The target is a pyridoxamine 5'-phosphate oxidase putative domain-containing protein from Chloroflexota.

Target sequence: MAPTNFRSGVQNDNLIDITVTGRTSGRPISLPIWFTLDSNTLYLIPVKGSDTEWYKNLRKTPTIRVSAHGKAVTASAQVHTDQAQLDHVLELFREKYGKNVKSYYPKYDVAVAVPLA

Starting nanobody, numbered sequentially along the chain: EVQLVESGGGLVQPGGSLRLSCAASGRTSDILAMAWYRQAPGKGRELVAGIDFPGITKYADSVKGRFTISRDNAKNTLYLQMNSLRPEDTAVYYCAAALYLVLVDELGNEGAFKYWGQGTLVTVSS

The two are predicted to dock like this:
Amino acid sequence: MAPTNFRSGVQNDNLIDITVTGRTSGRPISLPIWFTLDSNTLYLIPVKGSDTEWYKNLRKTPTIRVSAHGKAVTASAQVHTDQAQLDHVLELFREKYGKNVKSYYPKYDVAVAVPLA
Amino acid sequence: EVQLVESGGGLVQPGGSLRLSCAASGRTSDILAMAWYRQAPGKGRELVAGIDFPGITKYADSVKGRFTISRDNAKNTLYLQMNSLRPEDTAVYYCAAALYLVLVDELGNEGAFKYWGQGTLVTVSS
């Protein structure tokens, strides 16, 4: 279970660092990314949908580390492809980033859920 | 990695025009925001114009109507068309890029950009 101070530490942030395992190299690959946090679940949208490189890495190895402010949580990522799930995640992004947030995601066929607990 | 190389600076008289170019190389397909910044002698770096991933632009008030930012994704090149130049536009102009999404309102946040060019000098003088 993620500590309460990790969640409170990022709730006003737009970027969180994620680390995935390279599907060819096996090495850790880290990048900052937009996220939302709903209860104990962190949501990510790959900018190029299922064509996104870090998403392809996650499909092979679903272990993901999320980190901010010197703290980290490791979890097993869940992939959402169902339209109702995708609509829910996009609505969370609209609430955080504004009503035009969809324009940043030209291909929106997948979302990623990271349970922190 | 991304490298950014500016060109097109020079000496121009007030009222003149210049077009700056910023050639990006390396992992250019990962660029999700770009901007032009400038730094006059003795001042901090300030936003001139930026463009987010969807293509929405932001301009400093001092350049609106005179400068136009544009990009050519096929050539991985960012442009700044500068018209009606004034002596206060004299500065080193820098190209900047980020490999993550930047909201249009955050394009003026210098800290949002990880990659920077070497700069190109623009001098507007009679």

All structures and outcomes here were computed rather than measured, with each swap's effect inferred from how the predicted interface was rated.

## Step 1: D52E and Y100L

As a result of D52E and Y100L, predicted affinity fell sharply. In the starting nanobody, D52 in CDR2 hydrogen-bonded to target Y104 and lay against it, while Y100 in CDR3 rested on target L15 and P32. The variant could not be placed reliably on the target. The longer glutamate may have overshot the hydrogen bond, or leucine may have covered less of the nonpolar patch than the ring did, but the two effects could not be separated. The start remained the running best.

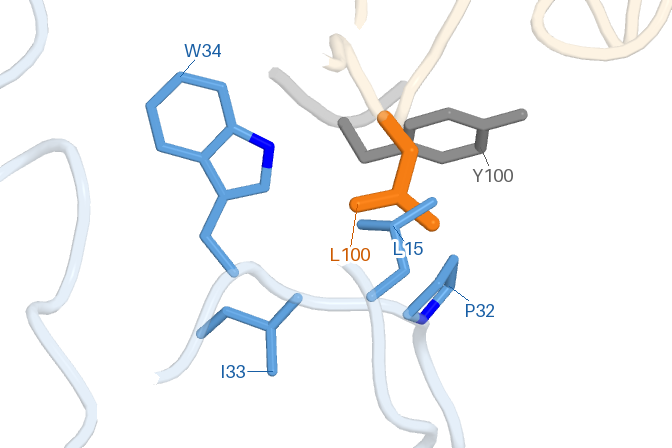
Y100L laid onto the earlier design's pose near target L15, P32, I33 and W34, with the old side chain gray, the new one orange and target residues blue. In every panel, a dashed line is a polar contact in that particular model; the text counts only contacts that most of the models share.

## Step 2: V102Y

Let's talk about V102Y, which was predicted to hurt binding badly. V102 in CDR3 only grazed target W34 and Y104, yet with tyrosine there the complex had no trustworthy arrangement. Such light contacts hardly explain the loss. My guess is that the compact, nonpolar valine helped shape the loop for its neighbours, binder L101 and L103. The swap was dropped.

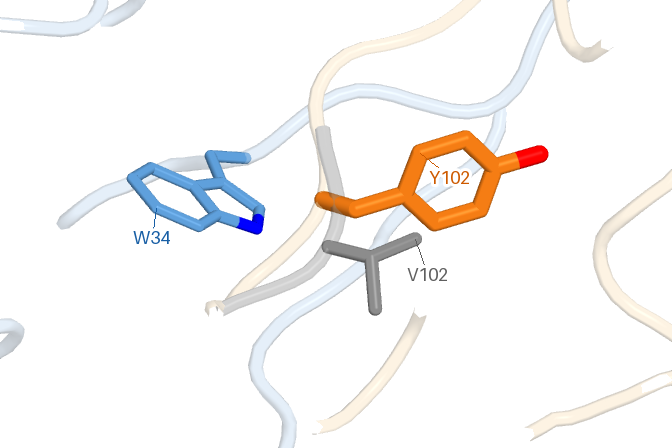
The binder's V102Y swap beside target W34.

## Step 3: L101F

For the L101F variant, the modelled interface bound far worse. L101 in CDR3 sat among target W34, V47, Y104 and Y105, and made a backbone hydrogen bond to W34. Phenylalanine kept the position hydrophobic, but no convincing binding mode emerged. That suggests this largely aromatic pocket depended on the shape of a branched leucine as well as its greasiness. Leucine stayed.

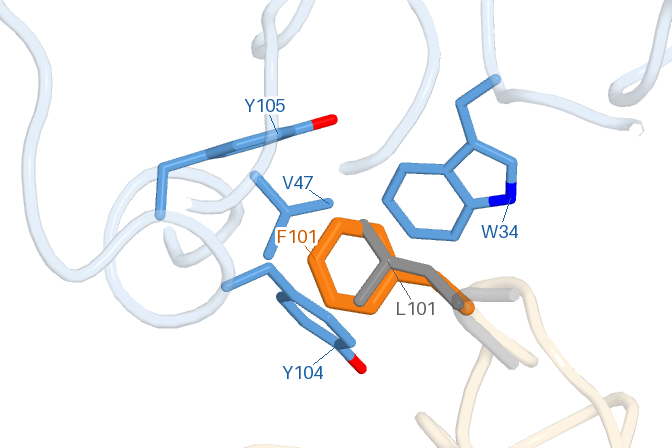
L101F among target W34, V47, Y104 and Y105.

## Step 4: L101D

In silico, the L101D variant's affinity declined steeply relative to the running best. Aspartate branches much as leucine does, but it is shorter and charged, and the variant's placement was too uncertain to read contacts from. Burying a carboxylate against target W34 and V47 would probably cost its hydration while giving up leucine's nonpolar contact. The swap was set aside.

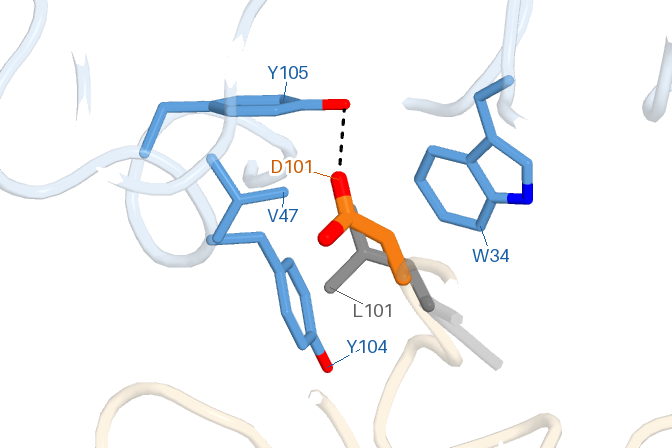
L101D with target W34, V47, Y104 and Y105 around it.

## Step 5: S29E and L103V

Judged against the running best, the predicted hold of the variant with S29E and L103V was much looser. S29 in CDR1 had made a backbone hydrogen bond to target K48, and L103 in CDR3 had leaned on target W34 and Y104. No dependable pose remained. Valine may have been too short to reach those rings, although glutamate could also have contributed. Neither swap was kept.

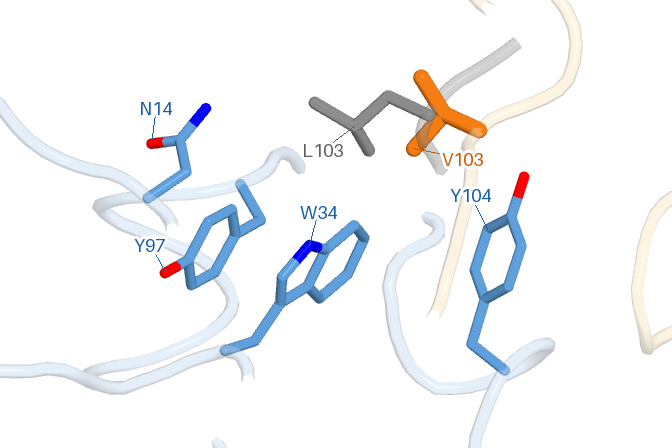
L103V near target N14, W34, Y97 and Y104.

## Step 6: D52V and P54H

As a result of D52V and P54H, computed affinity dropped a long way. Both CDR2 positions had faced a helical stretch of the target, with binder D52 bonded to target Y104 and binder P54 nestled against target S103 and Y104. Valine has no side-chain group for that hydrogen bond, and histidine adds bulk while removing proline's restraint on the backbone. Either might explain why the variant found no clear seat, and both were discarded.

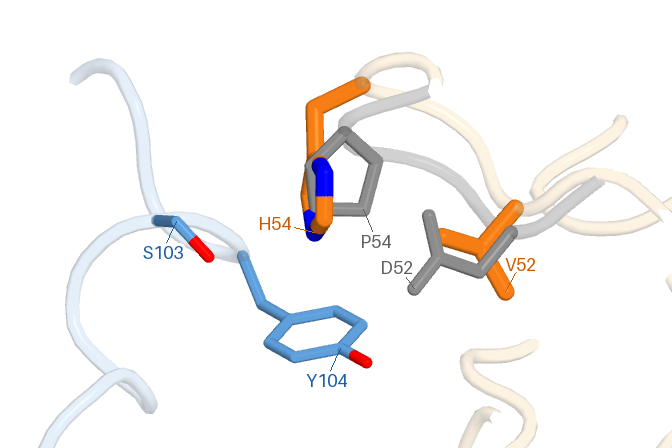
P54H and D52V laid onto the earlier design's pose, beside target S103 and Y104.

## Step 7: V102S

Consider V102S, which greatly weakened predicted binding. Valine's faint touch on target W34 and Y104 gave way to a complex that could not be modelled with confidence. Small serine had now fared as poorly as large tyrosine, so crowding alone was an unlikely cause. A role for valine in supporting CDR3 would fit both results, and it stayed.

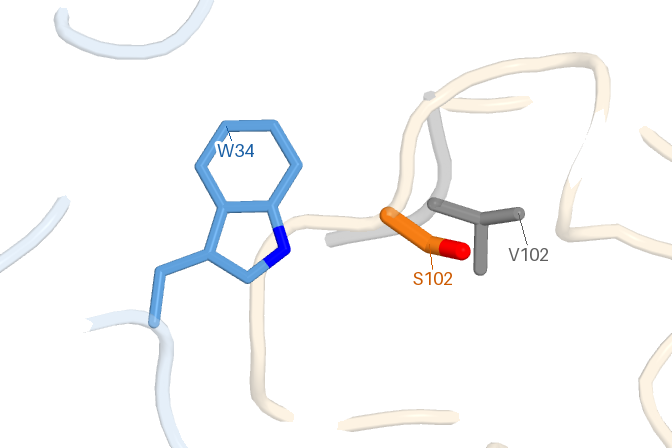
V102S shown with target W34.

## Step 8: D52I and V102T

For the variant carrying D52I and V102T, the interface was predicted to bind far worse. Isoleucine could not supply aspartate's hydrogen bond to target Y104. Threonine preserved valine's branched shape near target W34 but exchanged a methyl for a hydroxyl. With two swaps and no reliable geometry, I could not tell whether threonine alone would have been tolerated. The start was still the running best.

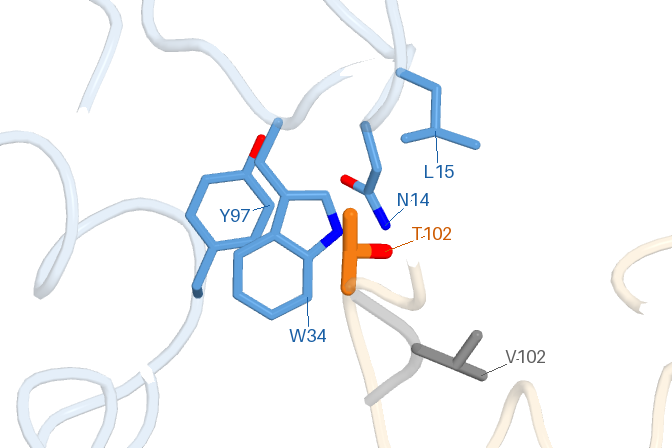
V102T laid onto the earlier design's pose, with target N14, L15, W34 and Y97.

## Step 9: F53Y and I56Y

In silico, affinity with F53Y and I56Y improved over the running best. In CDR2, F53 had lain against target V47, Y104 and P106. Binder Y53 kept the V47 and P106 contacts, though it no longer engaged target Y104 in this model. Binder I56 had made no consistent contact, whereas Y56 brushed target S103.

The first swap retained an aromatic ring against nonpolar side chains, and the second brought a longer, more polar residue to the rim. These modest contact changes do not show which mattered. Both went into the new running best.

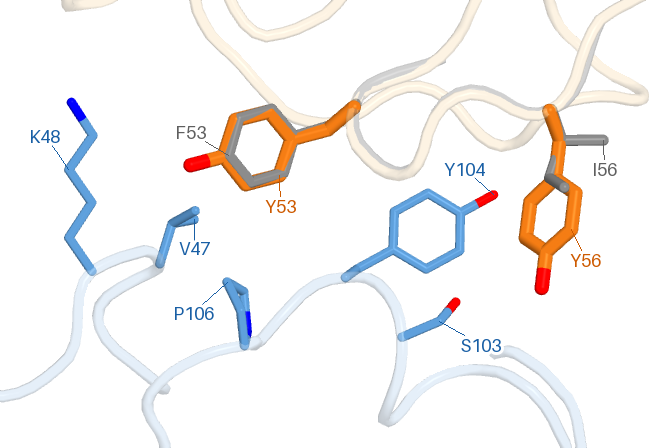
F53Y and I56Y with target V47, K48, S103, Y104 and P106.

## Step 10: A112T

Judged against the running best, the A112T variant's modelled hold on the target was firmer. Neither alanine nor threonine at this CDR3 position touched the target consistently, so the contacts offer no explanation. An indirect effect on the loop's conformation is possible. Binder T112 was carried forward with Y53 and Y56.

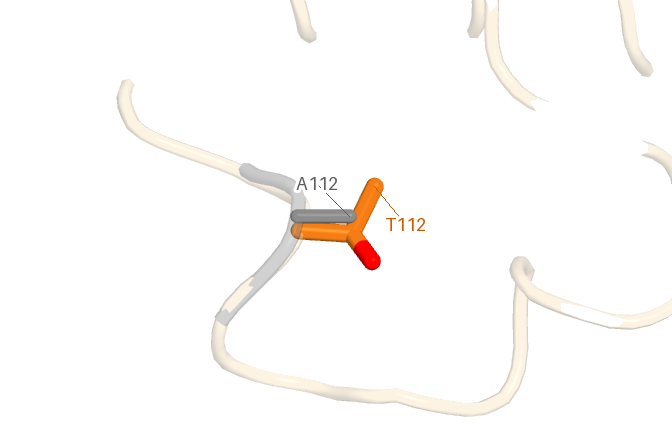
A112T, with no target residue close enough to be drawn.

## Step 11: L101Y

As a result of L101Y, expected affinity decreased drastically. Leucine had still occupied the pocket formed by target W34, V47, Y104 and Y105, and with tyrosine the nanobody's position became uncertain. Taken with phenylalanine and aspartate, this pointed to a site suited to a medium-sized aliphatic side chain, with little tolerance for a ring or a charge. The running best was unchanged.

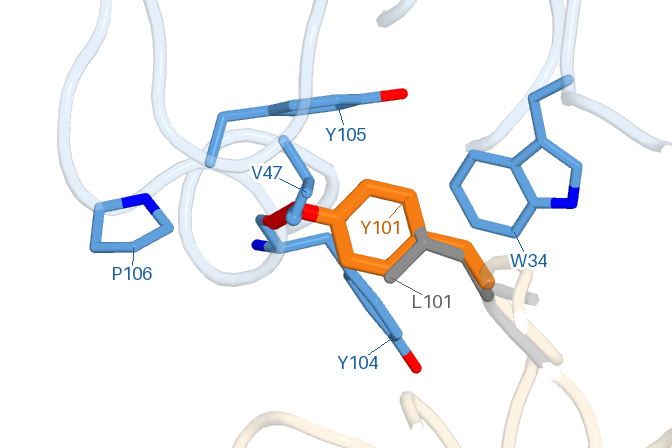
L101Y among target W34, V47, Y104, Y105 and P106.

## Step 12: Y100M

Let's turn to Y100M, which was computed to hurt binding severely. Here the complex was still interpretable, and methionine rested on target L15 and P32 just as tyrosine had. The contact partners therefore do not explain the loss. A broad, rigid ring may cover a leucine and a proline better than a thin, flexible chain can, which would also fit the earlier variant containing Y100L. Tyrosine was retained.

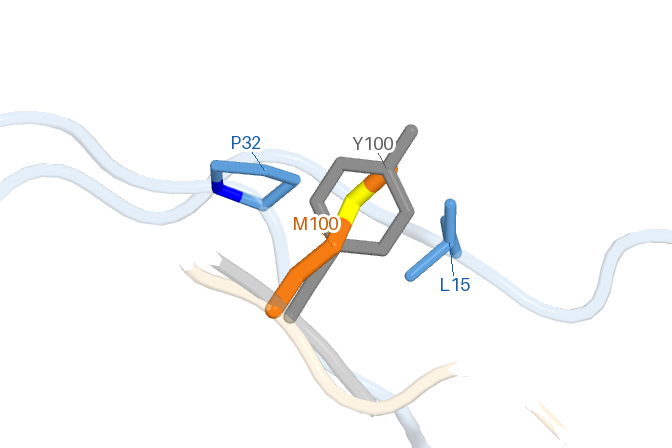
Y100M against target L15 and P32.

## Step 13: S29D and Y56R

For the variant with S29D and Y56R, the predicted interface bound better. In CDR1, D29 kept the backbone hydrogen bond that serine had made to target K48. In CDR2, Y56 had by now been skimming target N100, S103 and Y104, and R56 replaced those glancing contacts with a hydrogen bond to target S103.

Arginine's reach and hydrogen-bond donors suit a polar rim, and aspartate might benefit from the nearby lysine's positive charge. Neither swap was tested alone, so the credit belongs to the pair. Both joined the running best.

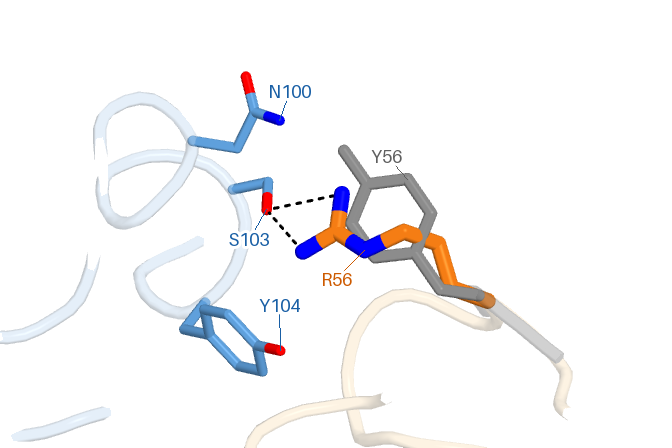
Y56R beside target N100, S103 and Y104.

## Step 14: L32F

In silico, the L32F variant's affinity fell far below that of the running best. L32 in CDR1 had pressed against target V47, which binder Y53 and L101 also contacted. With phenylalanine, no credible docking was obtained. The larger ring may have crowded a spot where all three binder loops converged, and leucine was kept.

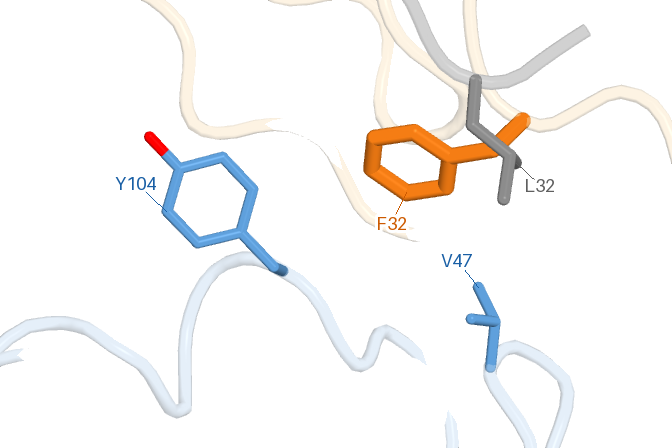
L32F near target V47 and Y104.

## Step 15: L101R and V104I

Judged against the running best, the computed hold with L101R and V104I was far looser. Binder L101 had filled its nonpolar pocket, while binder V104, also in CDR3, made a backbone hydrogen bond to target Y104. The variant had no well-defined bound position. A long, charged arginine seems a poor match for that pocket, in line with the other L101 swaps, but isoleucine's extra bulk could have mattered too. Neither was adopted.

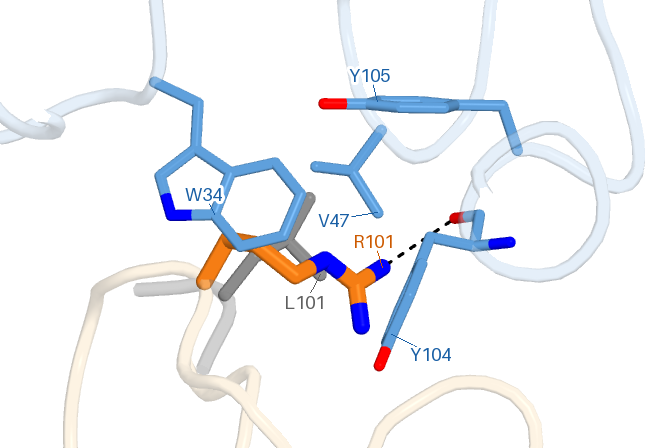
L101R among target W34, V47, Y104 and Y105.

## What the predictions favor

The overall best was the design from step 13, carrying S29D, F53Y, I56R and A112T relative to the start. It ranked far above the starting nanobody, and its interface was predicted with confidence.

Its sequence: EVQLVESGGGLVQPGGSLRLSCAASGRTDDILAMAWYRQAPGKGRELVAGIDYPGRTKYADSVKGRFTISRDNAKNTLYLQMNSLRPEDTAVYYCAAALYLVLVDELGNEGTFKYWGQGTLVTVSS

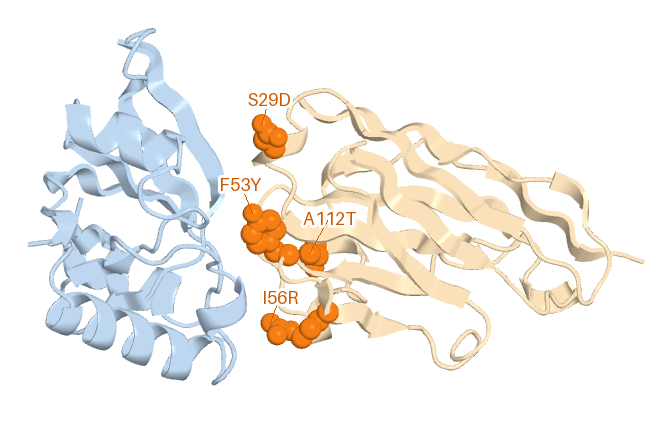
The whole final complex, with the target pale blue, the binder pale orange and the side chains that differ from the start as orange spheres.

Against this target, the predictions favor a closely fitted nonpolar centre. Binder L101 sat among target W34, V47, Y104 and Y105, supported by binder L32 on target V47 and binder L103 on target W34 and Y104. Aromatic rings suited the flanking patches, with binder Y100 on target L15 and P32, and binder Y53 on target V47, P106 and, in the final model, Y104.

Around that centre, they favor hydrogen bonds: binder D52 to target Y104, binder R56 to target S103, and backbone bonds linking binder D29, L101 and V104 to target K48, W34 and Y104, respectively. Binder P54 added a compact contact with the target's helical stretch. The side-chain preferences at binder positions 29, 52, 53, 54, 56, 103 and 104 are less certain, because these were only changed in pairs. Binder V102 and T112 were each preferred in single swaps despite little or no target contact.

The predictions argue against a ring or a charge at binder position 101, a bulky ring at 32, losing the ring at 100, and treating V102 as free to vary. They favor keeping the leucine-rich centre intact and placing polar or charged side chains at the rim.